# Reading a minibinder's interface with a DUF4440 protein

The surface this binder covers combines a β-sheet, with an exposed edge strand and a largely hydrophobic face, and the helices and loops beside it. It belongs to a DUF4440 domain-containing protein from Nitrosomonadales. All structures and binding effects here are computed, not measured.

Target sequence: MRLISVIWAYFYQVWANSELIQLNNPLGGILLGYEPIANLYKGIFAGSASVWVALSDIVEFQTDNMVVFAGRETGEFTKGETTVSLAIRTSRIVQWFGADIGWKQTHHHGSIDDPKLLAEYQQAVRGN

Starting minibinder, 81 residues: MIKLKLIVDGKEYEFEIKDEKDLEALLKFIKANRGGKFRIEISEEDKEKLIKMADKVSKESKNNAQVIKLKFLIYYYKSPV

The predicted pose of the binder on its target:
């Protein structure tokens, strides 16, 4: 099994198969809908960049069919020989889609509020 | 059998997951320590086994929303664009 195929299957495990899903990342802009978000993940996993994060300070806002996980994602972004620290404030909204589908993510917002880290991350992603 | 380490605020906790009861114990531990800083160490092979078990559990009950939190720890997502 190729690595890209495994990672693509993992995207299906997290995100809802829905047109009403949205991703707002630290690069700016808003991605709305399944195809734009899926294409972003395809590009990430086809490229040479790697990331790991730890979750911390998570607060859970829960109703019967929806949970918001809000807190921090910290870790590292690596592309080539460049490694950049990640310090992201995050919110992830997950919703219950019934017994056949289960819980799936419909929204992910991440922001970097340290201007130096934001600039470093944006430069590393762009590959300059 | 699935073997993993959960690192919470620098402390290592080992888990052996044989069945859904063991998975539920892991999820309860994660929820009880939700304010802490989490990392996970798990082999690539055991990741797939864990995800399959977690998917089965999450489809059986709405109370298993914590399963997707486990996916966040395992599946990294960051946008480079």

Each step makes replacements in the parent sequence, the best design up to that point, and is judged against it.

## The pairing strand and the helices

Step 1 is F38Y+D55E+I68R. Binder F38 pairs its backbone with target L55, binder D55 grazes target Q13, and binder I68 rests against target F69, V94, K104 and Q105. How would these replacements change engagement with the target?

Prediction: They weaken it greatly, leaving no reliable bound arrangement. Arginine in the largely hydrophobic site at 68 is a plausible cause, but the three effects cannot be separated. The parent stays.

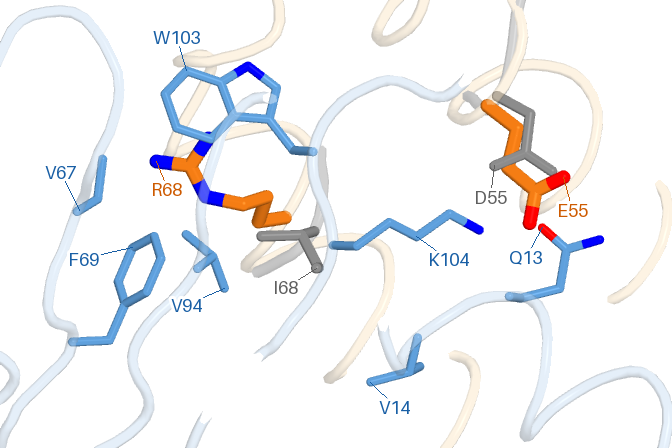
I68R and D55E, laid onto the earlier pose near target Q13, F69, V94 and K104, with old side chains gray, new ones orange and target residues blue. Only one of the repeated predictions is pictured each time, with dashes for its possible hydrogen bonds; the text goes by what most predictions agree on, which may be fewer bonds.

Step 2 is S58N. Binder S58, in the second helix, only brushes target W96, G102 and W103. If adopted, would it be worth keeping?

Prediction: Yes, binding improves. Asparagine settles against target G102 and W103 and hydrogen-bonds to the W103 backbone, probably because its amide reaches farther than serine's hydroxyl. S58N joins the parent sequence.

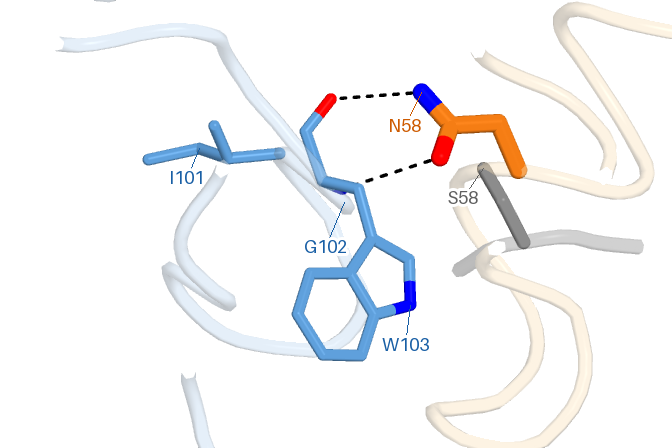
S58N beside target I101, G102 and W103.

Step 3 is F38R, at the binder strand position whose backbone bonds to target L55. Is it worth making?

Prediction: Probably not; binding falls sharply. Arginine only skims target A54 and L55, and neighboring binder K37 loses its contacts. The lost bond involves the backbone, so the phenyl ring may act indirectly, holding the strand in position. F38 stays.

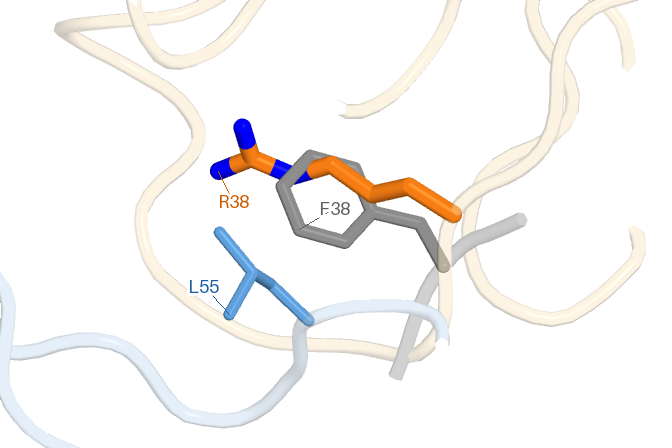
F38R beside target L55.

Step 4 is K37L. Binder K37 lies against target A54 and S56. Is the binder improved?

Prediction: It appears not; binding is about the same. Leucine retains the contact with target S56, suggesting that the lysine's charge matters little. The parent is unchanged.

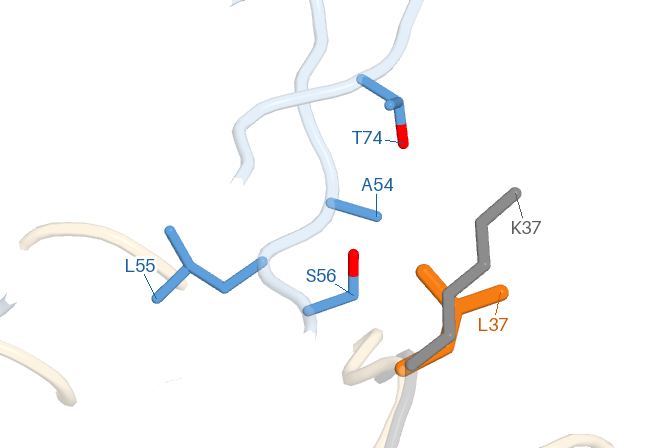
K37L near target A54, L55, S56 and T74.

Step 5 is Q66A. Binder Q66, in the third helix, hydrogen-bonds to target E60. How would alanine change engagement?

Prediction: It weakens engagement. Alanine makes no lasting target contact, and losing the amide that partners the glutamate is the likely cost. Q66 stays.

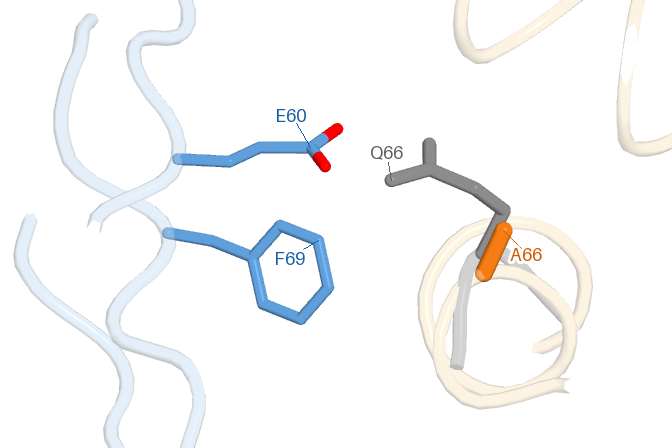
Q66A near target E60 and F69.

## Loops, tail and the sheet face

Step 6 is D55Y+K62E+P80E. Binder D55 touches target Q13. Binder K62 forms a salt bridge with target D64 and also contacts N65, W96 and W103, while binder P80 sits against target L86, I88 and Y121. Would this set be worth keeping?

Prediction: No, binding declines steeply. The tyrosine reaches target Y12 as well as Q13, but binder E62 loses the links to D64 and N65, and binder E80 leaves the proline's hydrophobic partners. Either new negative charge could be costly, though neither is tested alone. The set is dropped.

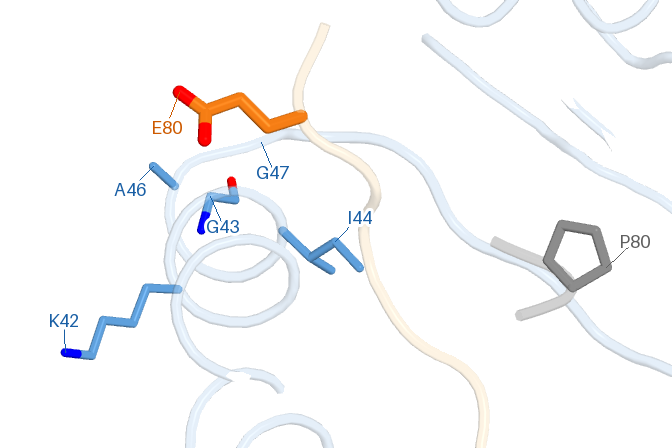
P80E, with the old binder laid onto the new pose, near target K42, G43, I44, A46 and G47.

Step 7 is R34Y. Binder R34, in a loop, leans on target E60. Is the exchange worthwhile?

Prediction: Probably not; binding falls. Tyrosine makes only glancing contact with target I58 and E60. A flexible, positive side chain presumably suits this acidic spot better, and R34 stays.

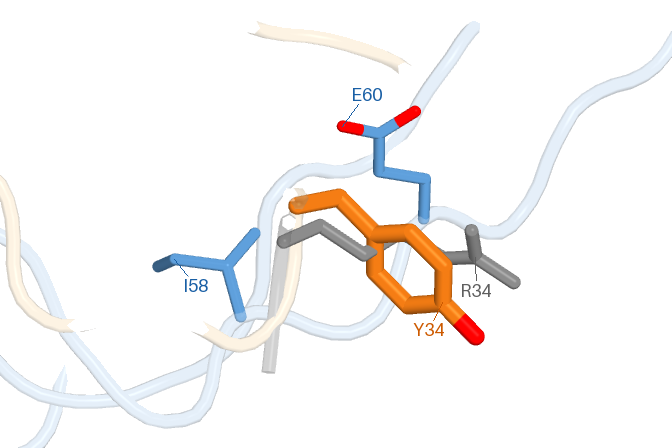
R34Y near target I58 and E60.

Step 8 is F72Y. Binder F72, in the third helix, touches target V14 and R92. Does it improve the binder?

Prediction: It appears not; binding hardly moves. Tyrosine keeps target R92 and gains a hydrogen bond to Q105. Burying a hydroxyl may cost about as much as that bond returns. F72 stays.

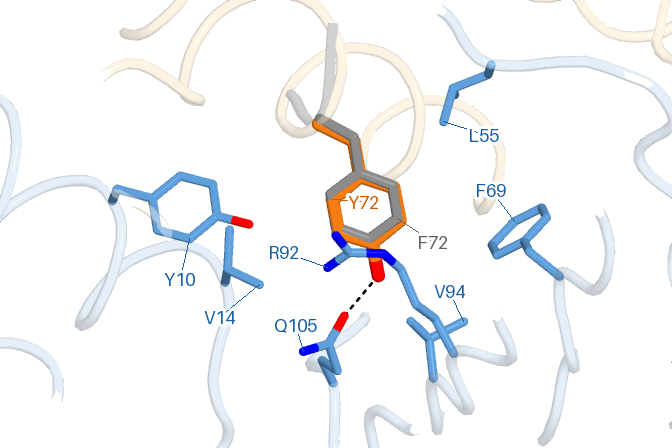
F72Y among target V14, L55, F69, R92 and Q105.

Step 9 is V81F. The binder's terminal V81 contacts target L23, P26, Y41 and H108, with a backbone hydrogen bond to Y41. How would phenylalanine change engagement?

Prediction: It leaves engagement essentially unchanged. The new residue also reaches target Y10, N25, L40 and I44, so the contacts alone do not explain the flat result. V81 stays.

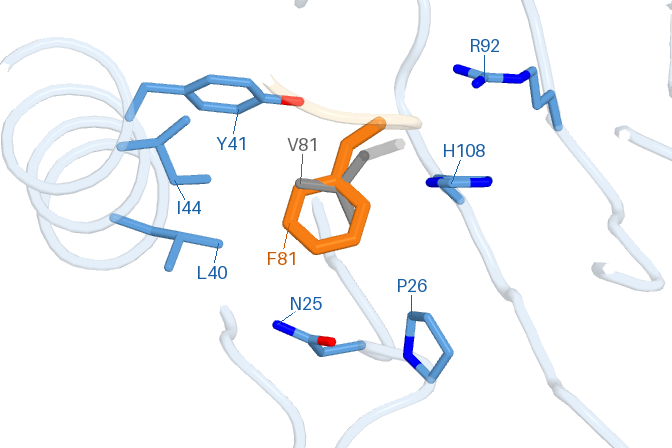
V81F among target N25, P26, L40, Y41, I44 and H108.

## The third helix and its surroundings

Step 10 is A65P. Binder A65, near the start of the third helix, touches target W103. If adopted, would proline be worth keeping?

Prediction: Yes, binding improves. Proline contacts target V67 as well as W103. Its ring probably fills more of this hydrophobic patch, and a helix's first turn can accommodate its rigid backbone. A65P joins the parent sequence.

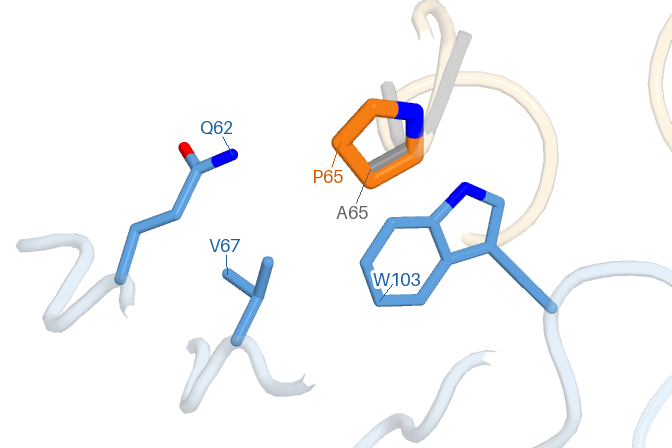
A65P beside target Q62, V67 and W103.

Step 11 is E48D. Binder E48, in the second helix, has only a faint contact with target R2. Is shortening it worthwhile?

Prediction: Not for binding; little change is expected. Aspartate has no persistent target partner, suggesting that this position is peripheral. The parent stays.

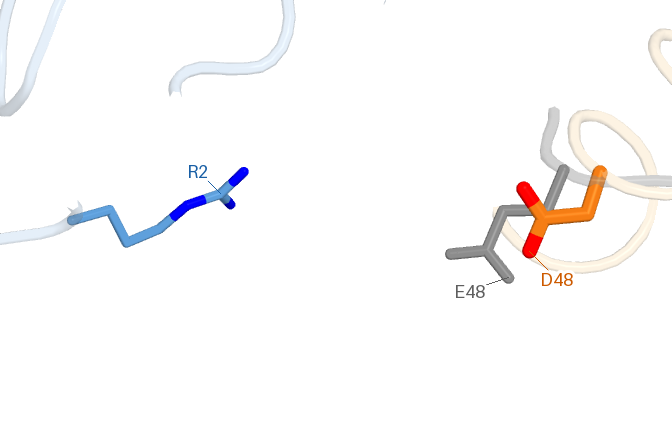
E48D near target R2.

Step 12 is Y77W. Binder Y77, in the tail, brushes target W52. Is the binder improved?

Prediction: It appears not; binding is much the same. Tryptophan pairs its backbone with target V51, but tyrosine can do that too, so the larger ring seems to add little. Y77 stays.

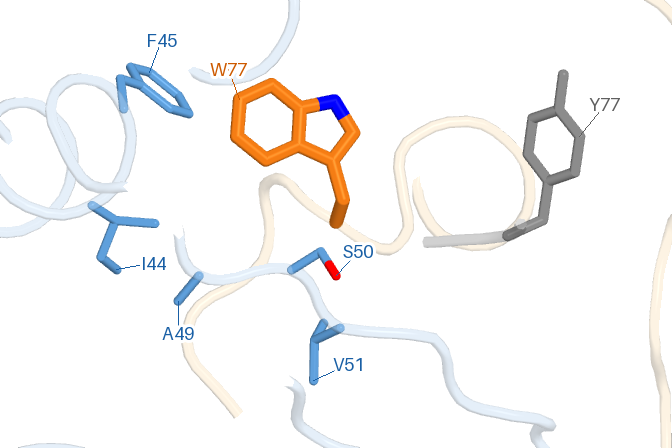
Y77W, with the old binder laid onto the new pose, near target I44, F45 and V51.

Step 13 is F72A. In the current parent, binder F72 nestles against target V53, L55, E73 and R92. How would alanine change engagement?

Prediction: It weakens engagement drastically. Alanine touches only target F69, the binder shifts, and its K31 and R34 lose contact with target E60. Bulk at 72 probably helps seat the whole binder. F72 stays.

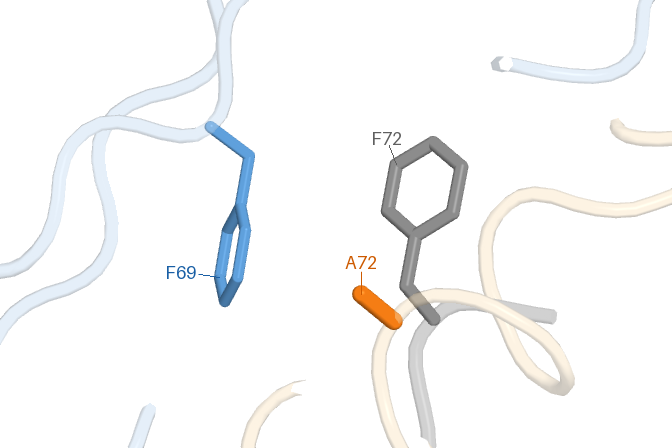
F72A, with the old binder laid onto the new pose, near target F69.

Step 14 is K62Y. Binder K62 lies against target D64, N65, W96 and W103, hydrogen-bonding to N65 and, through its backbone, to W103. Would tyrosine be worth keeping?

Prediction: No, binding declines. Tyrosine keeps the backbone bond to target W103 and bonds to the D64 backbone, but loses N65. Removing a positive charge beside the aspartate probably hurts too. K62 stays.

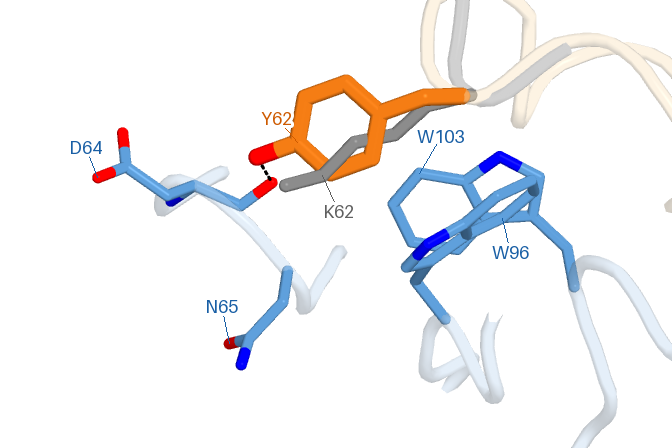
K62Y among target D64, N65, W96 and W103.

Step 15 is F72M, again replacing the binder ring that meets target V53, L55, E73 and R92. Is it worth making?

Prediction: Not for binding; no real change is expected. Methionine keeps only target R92 as a clear partner. Together with the tyrosine and alanine results, this suggests that the site needs bulk more than an aromatic ring. The parent stays.

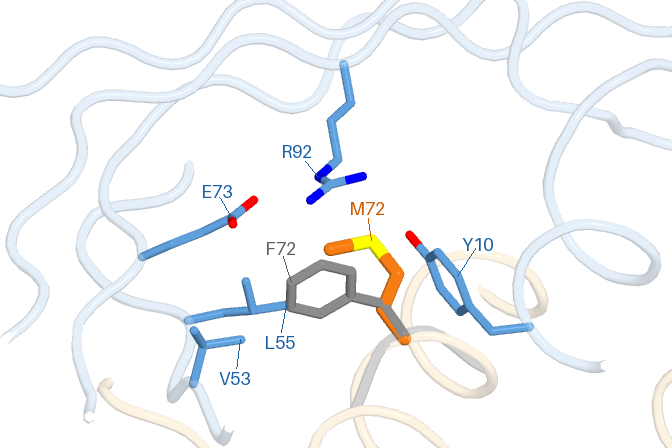
F72M near target Y10, V53, L55, E73 and R92.

Step 16 is I68M+Y76A+K78I. Binder I68 touches target V94 and W103. Binder Y76 contacts target Y10, V51 and V53, pairing backbones with V53, and binder K78 rests on target W52. Is the binder improved?

Prediction: It appears so; binding strengthens. Methionine adds target V14 and K104, alanine gives up most of the tyrosine's contact, and isoleucine meets target V6, I7, Y10 and F45. Better hydrophobic filling at 68 and 78 may outweigh the loss at 76, but no single replacement can be credited. All three are carried forward.

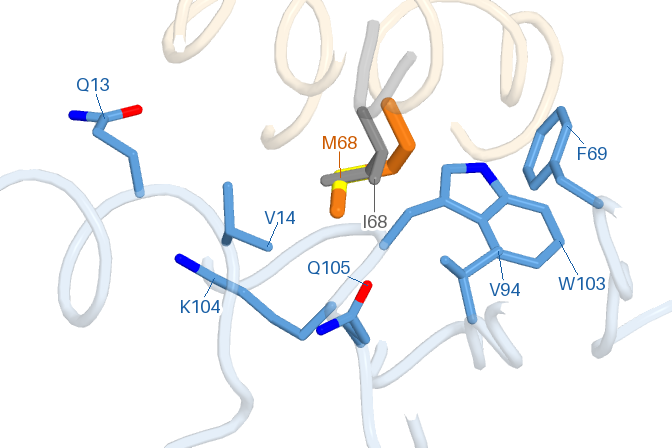
I68M among target V14, F69, V94, W103 and K104.

## What this target wants

The best design carries S58N+A65P+I68M+Y76A+K78I. It is predicted to bind far better than the start, with a confidently modelled interface.

Final sequence: MIKLKLIVDGKEYEFEIKDEKDLEALLKFIKANRGGKFRIEISEEDKEKLIKMADKVNKESKNNPQVMKLKFLIYAYISPV

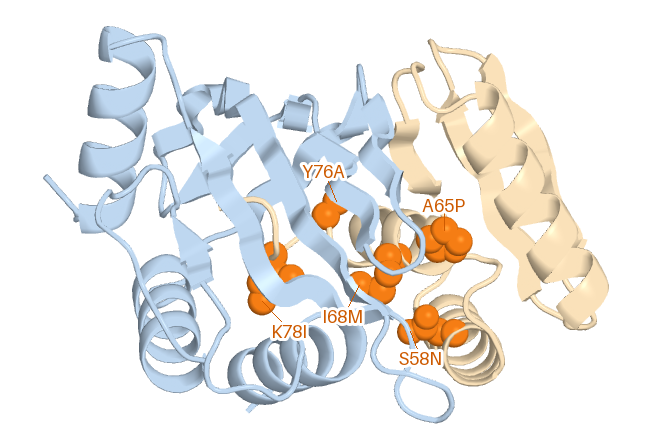
The final complex, target pale blue and binder pale orange, with side chains that differ from the start as orange spheres.

The predictions favor phenylalanine at binder 38, where the backbone pairs with target L55, and a bulky side chain at binder 72, near target R92, where phenylalanine, tyrosine and methionine perform alike. Around target W103, they favor asparagine at 58 for a hydrogen bond and proline at 65 for hydrophobic contact. Methionine at 68, alanine at 76 and isoleucine at 78 are supported only as a group.

The target's acidic spots appear to prefer positive or hydrogen-bonding partners: binder R34 and Q66 at target E60, and binder K62 at target D64 and N65.

The predictions argue against arginine at binder 38, alanine at 66 or 72, and tyrosine at 34 or 62. Arginine at 68 and glutamate at 62 or 80 are suspect, though seen only in combinations. The replacements tried at 37, 48, 77 and 81 leave predicted binding about level, even where they add contacts.